# Mutating a minibinder against an ABC transporter-related protein

The starting design is a 66-residue minibinder that threads its N-terminal strand between strands of its target, an ABC transporter-related protein from the Terrabacteria group (possibly a single domain of it). Its three helices cover the neighbouring surface. All structures and binding changes here come from computational prediction, and none is measured.

Target sequence: MLQTDSLFPWLTILDNCLLGLEIKKRKNPESVKNVIRLLDKYGLSEFKYKYPDSLSGGMKQRVALIRTLAINPSLLLLDEPYSALDYQTRLALSDDMYRIIKAEKKTAILITHDIAEAISMSDRVIVLSRRPANVKSIYEIKLSDKKNPIHNRKCIEFNDYYEKIWRDLDVYLQ

Starting binder: SIIINWYNPDNKAAKEIDDGIRESFEKDGKTLEEALEELIEEFAERGDEEMAEFLEEFLEIVKRYQ

The predicted pose of the binder on its target:
Amino acid sequence: MLQTDSLFPWLTILDNCLLGLEIKKRKNPESVKNVIRLLDKYGLSEFKYKYPDSLSGGMKQRVALIRTLAINPSLLLLDEPYSALDYQTRLALSDDMYRIIKAEKKTAILITHDIAEAISMSDRVIVLSRRPANVKSIYEIKLSDKKNPIHNRKCIEFNDYYEKIWRDLDVYLQ
Amino acid sequence: SIIINWYNPDNKAAKEIDDGIRESFEKDGKTLEEALEELIEEFAERGDEEMAEFLEEFLEIVKRYQ
């Protein structure tokens, strides 16, 4: 789960990113070097020895993702990572997170109520019913010019997927 | 209503989770919660504690969105 409020304010950015490695007893010169490389790759080199208070919300989100990536997880779980943020901020962070996850060649499960986010970020969308949650439908997302979430919202196929998923949700019974 | 998204399904563990979710869909009688509980037991029995913990977190999220 990635949330900006999960960073420990008394630890530097680097120390926050190393926590998982320390807990799992996998901290060594190579794993530390990898964390530093991730921070450098994603524009946080100048902030490694600073504290979370010196970062914007978007920078904190990026650090939280790098911390998760530091332990080389098999799978990422993202639970509505943007729900507390305004629309424009959510769009920018969604795009940023997608780029990082894709560049690091990771697999992720994103849990969201935002249909556009689901279509723009995913290879597959699974729609769940209300409690008890059952699979209602599964959509394989095939966009003819798939690139990044902002671009993907403009693809020809986007509206057809949106309409199908919208119908599967109980919004029309309100 | 929870929308679950997959990013890159080449991961073996992701494929097993996906198969379990699809089985829930095809059988009609199994909730996502039940499918996840079974997967948690399977991974725990194999000694894959990382994935069992991942699925426990996923299950807690599913329970909250109900």
């Amino acid at each position: 789960m990635l949330q900006t409020d999960s960073l420990f304010p008394w630890l530097t950015i680097l120390d926050n990113c190393l926590l998982g490695l320390e807990i799992k007893k996998r901290k060594n010169p190579e794993s530390v070097k990898n964390v530093i490389r991730l921070l450098d790759k994603y524009g946080l080199s100048e902030f490694k020895y600073k504290y979370p208070d010196s970062l914007s919300g978007g920078m904190k989100q990026r650090v939280a993702l790098i911390r998760t990536l530091a332990i080389n997880p098999s799978l990422l779980l993202l639970d509505e990572p943007y729900s507390a943020l305004d629309y424009q901020t959510r769009l920018a962070l969604s795009d940023d997170m997608y780029r990082i996850i894709k560049a690091e060649k990771k697999t992720a499960i994103l849990i969201t109520h935002d249909i556009a986010e689901a279509i723009s970020m995913s290879d597959r969308v699974i729609v769940l019913s209300r409690r008890p949650a059952n699979v209602k439908s599964i959509y394989e997302i095939k966009l003819s010019d798939k690139k990044n979430p902002i671009h993907n919202r403009k693809c020809i196929e986007f509206n057809d997927y949106y309409e199908k998923i919208w119908r599967d949700l109980d919004v029309y019974l309100q | 209503s929870i929308i679950i998204n997959w990013y890159n399904p080449d991961n073996k563990a992701a494929k097993e989770i996906d198969d379990g979710i699809r089985e829930s869909f095809e059988k009609d009688g199994k909730t996502l919660e039940e499918a996840l509980e079974e997967l948690i037991e399977e991974f725990a029995e194999r000694g894959d504690e990382e994935m069992a913990e991942f699925l426990e977190e996923f299950l807690e999220i599913v329970k909250r969105y109900q």

Binder residues I2 to Y7 pair through their backbone with target A108 to T112 on one side and D123 to L128 on the other. On binder helix 3, F54, F58 and I61 cover a hydrophobic patch around target L77, while D18 on helix 1 forms a salt bridge with target R124. Each mutant is compared with the parent sequence, meaning the best design so far.

## 1. A14→R, F25→S, D28→A

These helix 1 mutations are predicted to be harmless, without improving on the parent sequence. S25 keeps target V135 but gives up K136 through I138, and R14 reaches target L75 and T107 while approaching the like-charged R124. Position 28 makes no lasting contact either way.

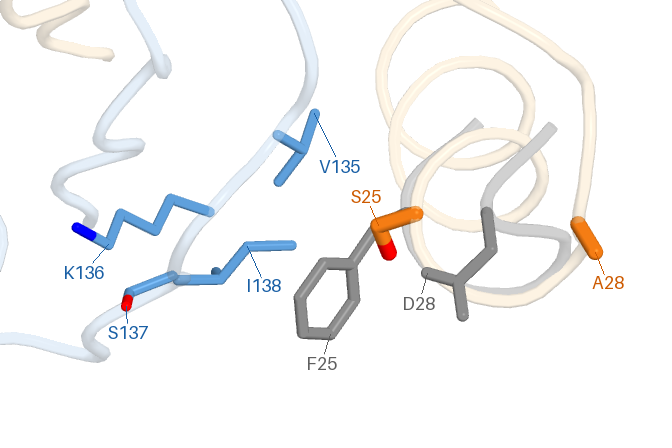
F25→S and D28→A near target V135 to I138, with old side chains gray, new ones orange and target residues blue. The close-ups each come from a single predicted structure, whose polar contacts are dashed; the discussion ignores those that don't recur across predictions.

## 2. I3→Q, L32→I, E57→L

Predicted affinity hardly moves, so the parent sequence stays. Q3 leaves target T112, I115 and V125 for I126 and L128, the usual partners of binder I4, which hints at a slip in strand register. I32 preserves leucine's contacts, and L57 trades a hydrogen bond to target M1 for contact with target L2.

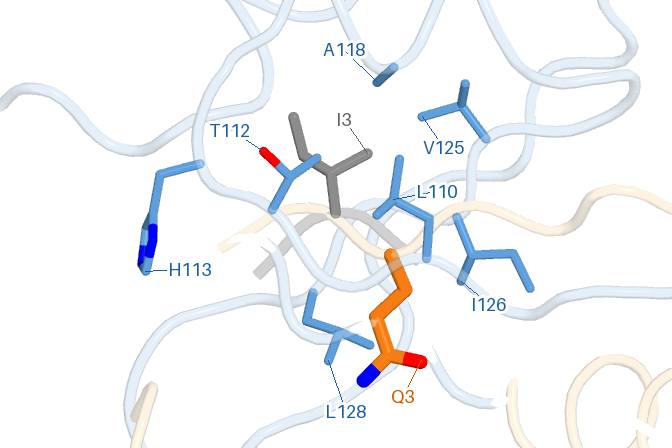
I3→Q among target T112, V125, I126 and L128.

## 3. E50→H, E57→V, F58→L

The modelled interaction gets weaker. These helix 3 mutations remove the glutamates' hydrogen bonds to the target backbone at S74 and M1. L58 still touches target L77 but no longer reaches I109 or I111. Either the polar or the hydrophobic losses could be responsible.

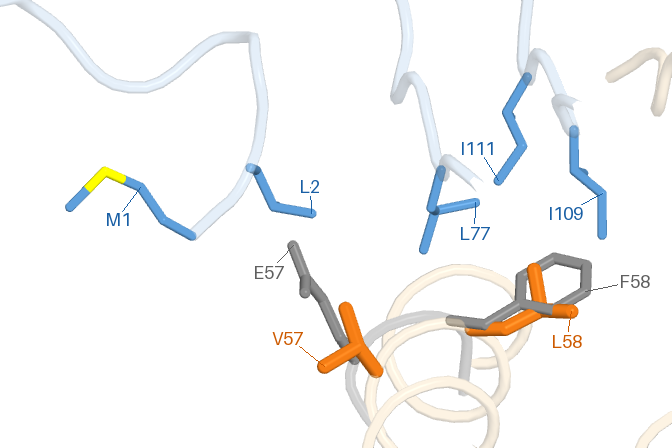
F58→L and E57→V beside target M1, L77, I109 and I111.

## 4. I3→M, W6→F

This pair is predicted to strengthen binding, and both mutations enter the parent sequence. On the strand, M3 keeps isoleucine's partners and adds target H113, D114, A118, V127 and L169. F6 retains its backbone pairing but stops leaning on target R124. Methionine's flexible reach plausibly fills the site better, though neither mutation is tested alone.

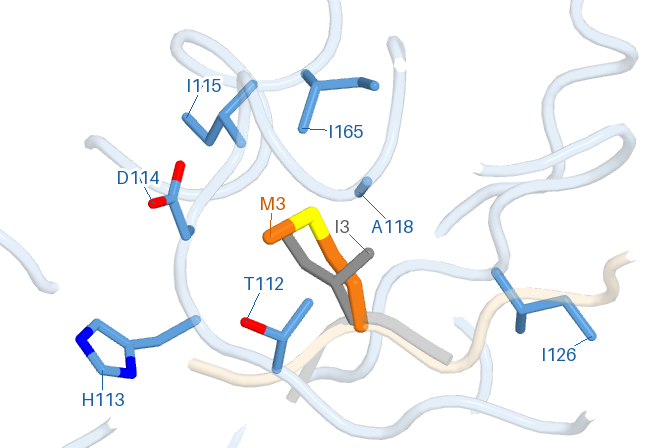
I3→M with target T112, H113, D114, I115 and A118.

## 5. N11→Y, Y65→R

Predicted affinity falls sharply. Loop residue Y11 loses target T107, while R65 replaces tyrosine's hydrogen bonds to target D79 and E80 with salt bridges and leaves I111. The binder also shifts, breaking backbone bonds from I2 and M3 to target L128 and T112. That disturbance may outweigh the attractive charge pairing.

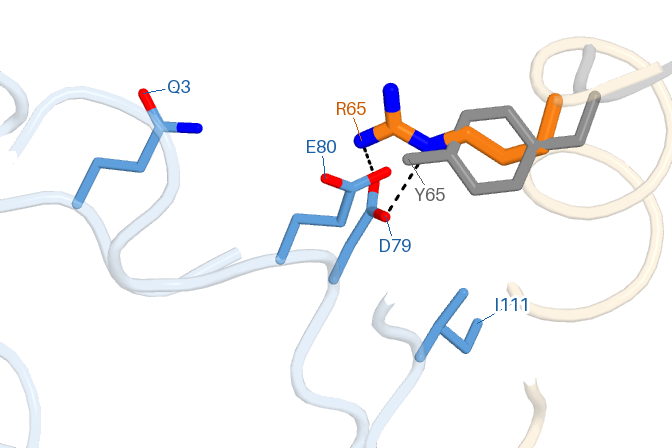
Y65→R near target D79, E80 and I111.

## 6. N5→W, E57→M

The modelled interaction is essentially unchanged, and neither mutation is kept. W5 adds target T112, M121 and V125, so this strand position can take bulk. Possibly offsetting that, M57 loses the hydrogen bond to target M1, and binder R22 loses its salt bridge to target E140.

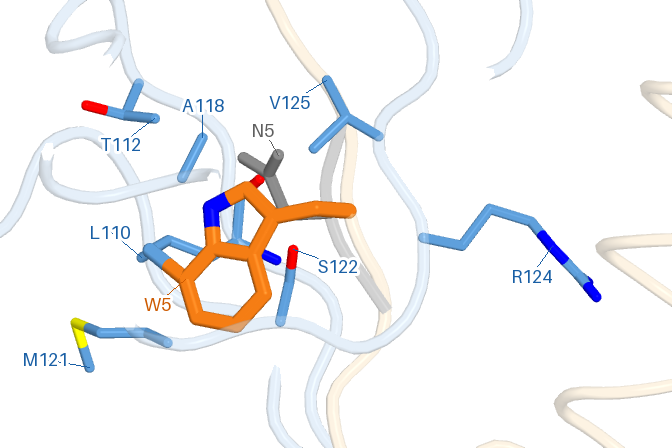
N5→W among target L110, T112, M121 and V125.

## 7. F54→W, E57→M, F58→V

This helix 3 combination is expected to hurt badly. W54 gains a hydrogen bond to the backbone of target L75, but M57 only grazes target L77, and V58 loses target I109 and I111. Binder Y65 also loses its bond to target D79. Valine probably leaves the hydrophobic patch poorly covered.

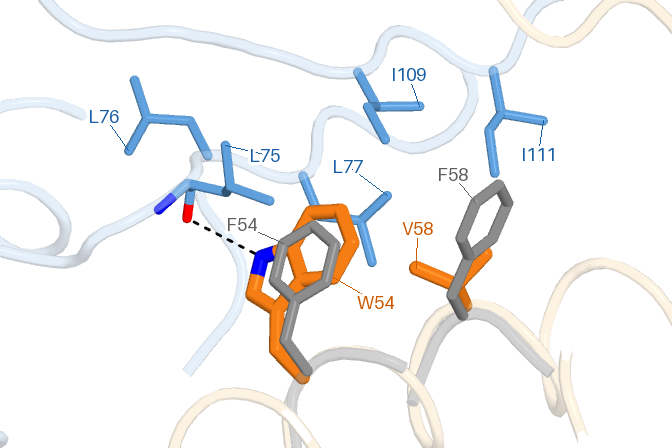
F54→W and F58→V against target L75, L77, I109 and I111.

## 8. L32→F, F58→L

Together these are predicted to be harmless, and the parent sequence stands. F32 on helix 2 adds packing against target A133. L58 loses target I109 but, unlike in mutant 3, holds I111, suggesting that leucine can suffice in some settings.

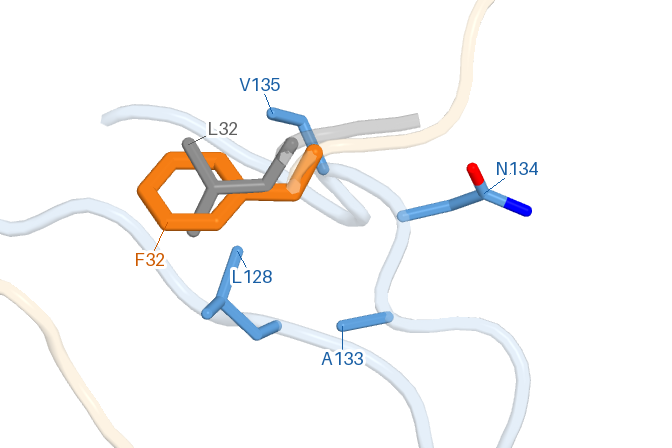
L32→F beside target L128 and A133.

## 9. I4→V, D18→L

The pair is predicted to be very harmful. In the parent sequence, I4 rests against target L128 and D18 pairs with target R124. The mutant cannot be placed reliably on the target, so its contacts offer no explanation. Shortening the strand side chain and removing the charge are both suspects.

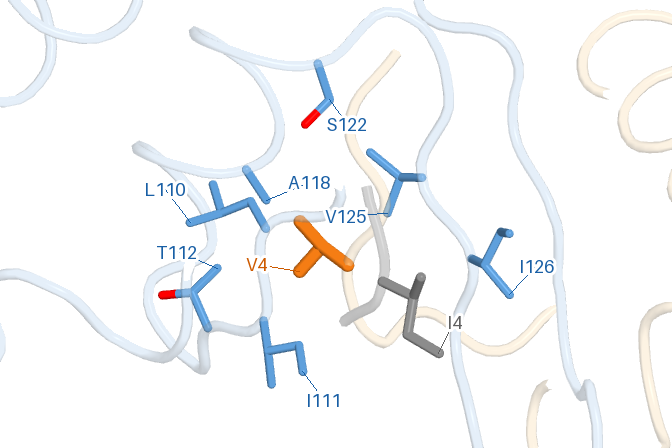
I4→V with target L110, I111, V125 and I126.

## 10. Y7→L, F54→Y, Y65→H

Predicted affinity rises, and all three mutations are carried forward. L7 keeps target Y98 and I101 but releases K102, which now hydrogen-bonds to binder N8. Y54 preserves the ring's packing and adds a bond to the backbone of target L76, presumably through its hydroxyl. H65 still bonds to target D79, though not E80. The credit cannot be divided among them.

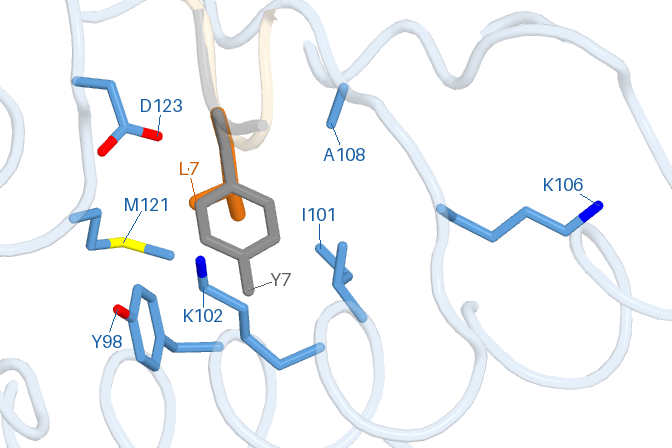
Y7→L near target Y98, I101 and K102.

## 11. S1→W, D18→W, F58→V

These mutations are predicted to weaken binding. W1 spreads over target R130, Y172 and L173 but loses serine's hydrogen bond to L169. W18 gains target I126 and I138 at the expense of the R124 salt bridge, and V58 again loses target I109 and I111. The added aromatic surface apparently fails to compensate.

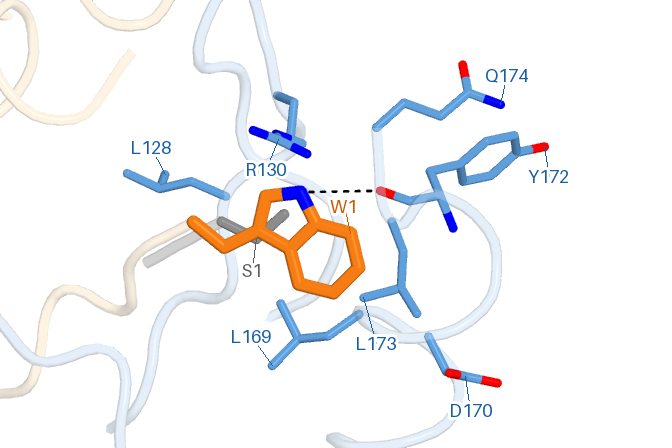
S1→W beside target R130, L169, Y172 and L173.

## 12. D18→N, H65→Y

Here predicted affinity falls. N18 still lies against target R124 but cannot form a salt bridge, whereas Y65 regains a hydrogen bond to target E80. Since asparagine nearly matches aspartate in shape, the missing charge is a plausible cause, although histidine may also suit position 65 better.

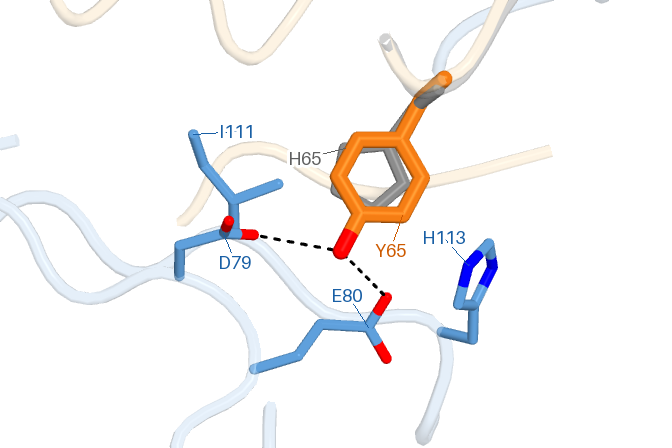
H65→Y near target D79, E80 and H113.

## 13. N5→S, L7→F

This strand pair is expected to hurt. S5 keeps its backbone pairing but loses packing against target L110 and V125. F7 reaches target K102, and binder N8 loses its hold on that lysine. As with the original tyrosine, a ring at position 7 may compete with N8.

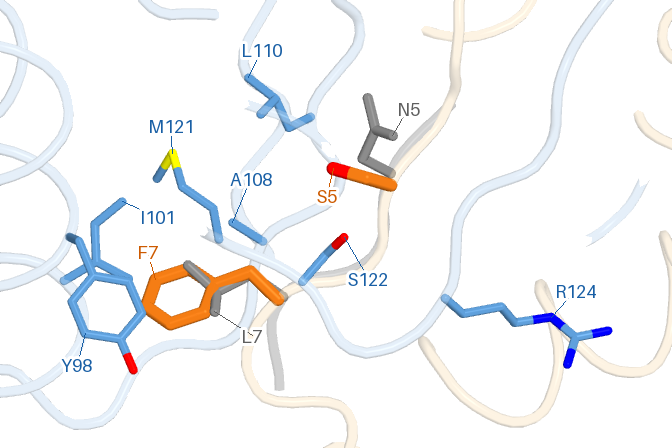
L7→F and N5→S among target Y98, I101, A108 and L110.

## 14. I2→Y, N5→E, Y54→V

The modelled interaction weakens. Although Y2 adds target H113 and R130, E5 brings a negative charge close to target E117. V54 merely brushes target L75 and L77 and loses the bond to L76. Repulsion and lost helix 3 packing could both contribute.

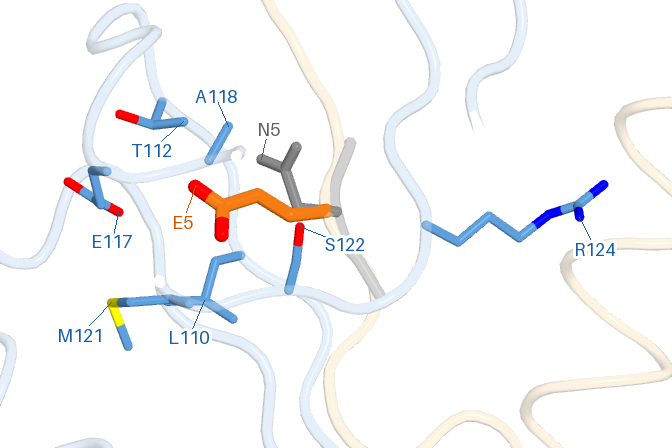
N5→E near target L110, E117 and A118.

## 15. S1→F, N5→A, Y54→F

Predicted affinity holds about level, leaving the parent sequence in place. F1 exchanges a hydrogen bond to target L169 for contact with R130. A5 keeps its backbone pairing and touches target L110 and A118, but loses V125. F54 packs as tyrosine does without bonding to target L76, so the ring may matter more than the hydroxyl.

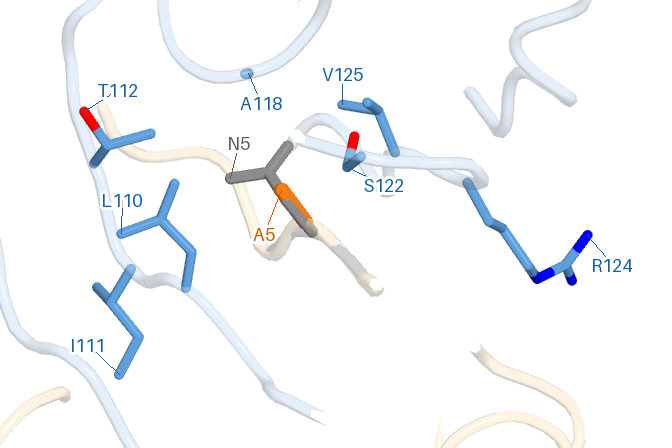
N5→A with target L110, A118 and V125.

## 16. N8→H, P9→N

These loop mutations are predicted to be harmful. H8 keeps its backbone bonds to target T107 and D123 but loses asparagine's bonds to K102 and K106. N9 only skims target D123, where proline sits snugly. Losing proline's rigidity may also loosen the loop.

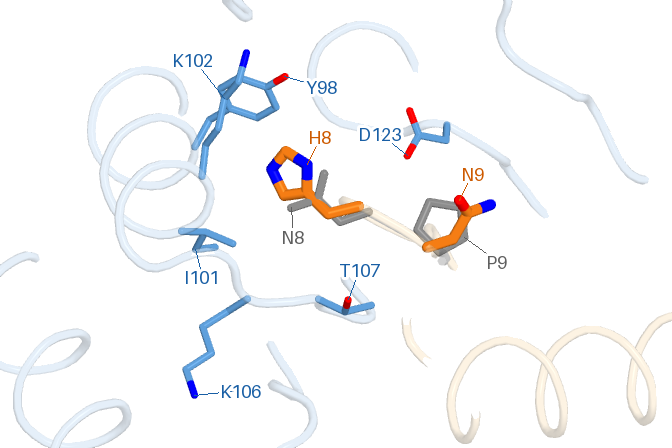
N8→H and P9→N near target K102, K106, T107 and D123.

## 17. N5→A, F25→V

Binding is predicted to weaken. A5 again loses target V125, while V25 touches target V135 just as phenylalanine does. Elsewhere, binder M3 and Q66 lose target A118 and R131 respectively. These modest differences do not clearly explain the result.

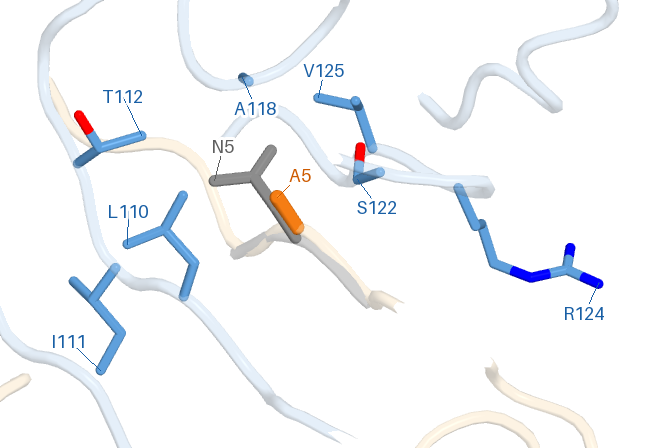
N5→A beside target L110, A118 and V125.

## 18. N5→A, F6→W

The modelled interaction gets weaker with this pair. A5 behaves as before, while W6 exchanges target I126 for T107. Binder I2, M3 and I17 lose packing against target I111, T112 and I109 respectively, suggesting that the larger ring unsettles its surroundings. That would agree with mutant 4.

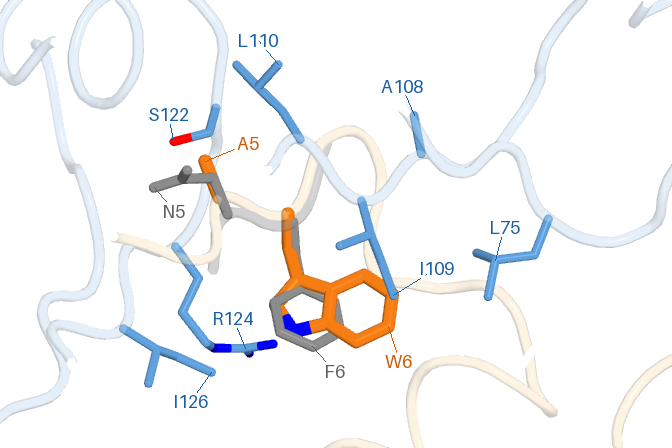
F6→W and N5→A among target I109, L110, R124 and I126.

## 19. N5→A, L7→I

This combination is predicted to be helpful and becomes the parent sequence. I7 keeps target Y98 and I101 and adds packing against A108, M121 and S122, while A5 holds target L110 and A118. Isoleucine's β-branched shape suits strands, and since the other A5 mutants bring no gain, I7 is the likelier contributor, perhaps using room that alanine frees.

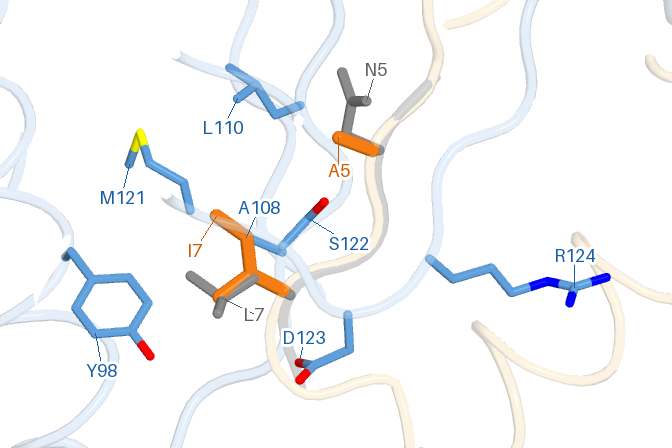
L7→I and N5→A with target Y98, A108, L110, M121 and S122.

## The resulting design and what the target wants

Mutant 19 is the best overall, with much stronger predicted binding than the start and a confidently modelled interface. It carries I3→M, N5→A, W6→F, Y7→I, F54→Y and Y65→H.

Final binder: SIMIAFINPDNKAAKEIDDGIRESFEKDGKTLEEALEELIEEFAERGDEEMAEYLEEFLEIVKRHQ

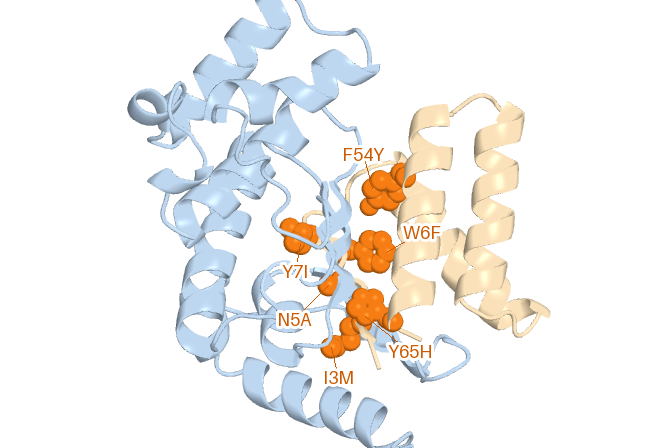
The final complex, with the target pale blue, the binder pale orange and side chains that differ from the start as orange spheres.

The predictions favor a binder strand paired with the target along both edges from positions 2 to 7. Side-chain preferences are inferences, because the mutations always come in groups. On the strand they point to long, flexible M3, isoleucine retained at 4, phenylalanine over tryptophan at 6, and an aliphatic residue at 7 that leaves target K102 available to binder N8. Position 5 depends on context, with alanine doing best alongside I7.

Beyond the strand, the predictions favor keeping N8 and P9 in the loop, an acid at 18 facing target R124, and rings at 54 and 58 over the patch formed by target L75, L77, I109 and I111. Position 65 suits a hydrogen-bonding ring such as histidine beside target D79 and E80. They argue against valine at 54 or 58, a negative charge near target E117, and new salt bridges that come at the cost of the strand's backbone pairing.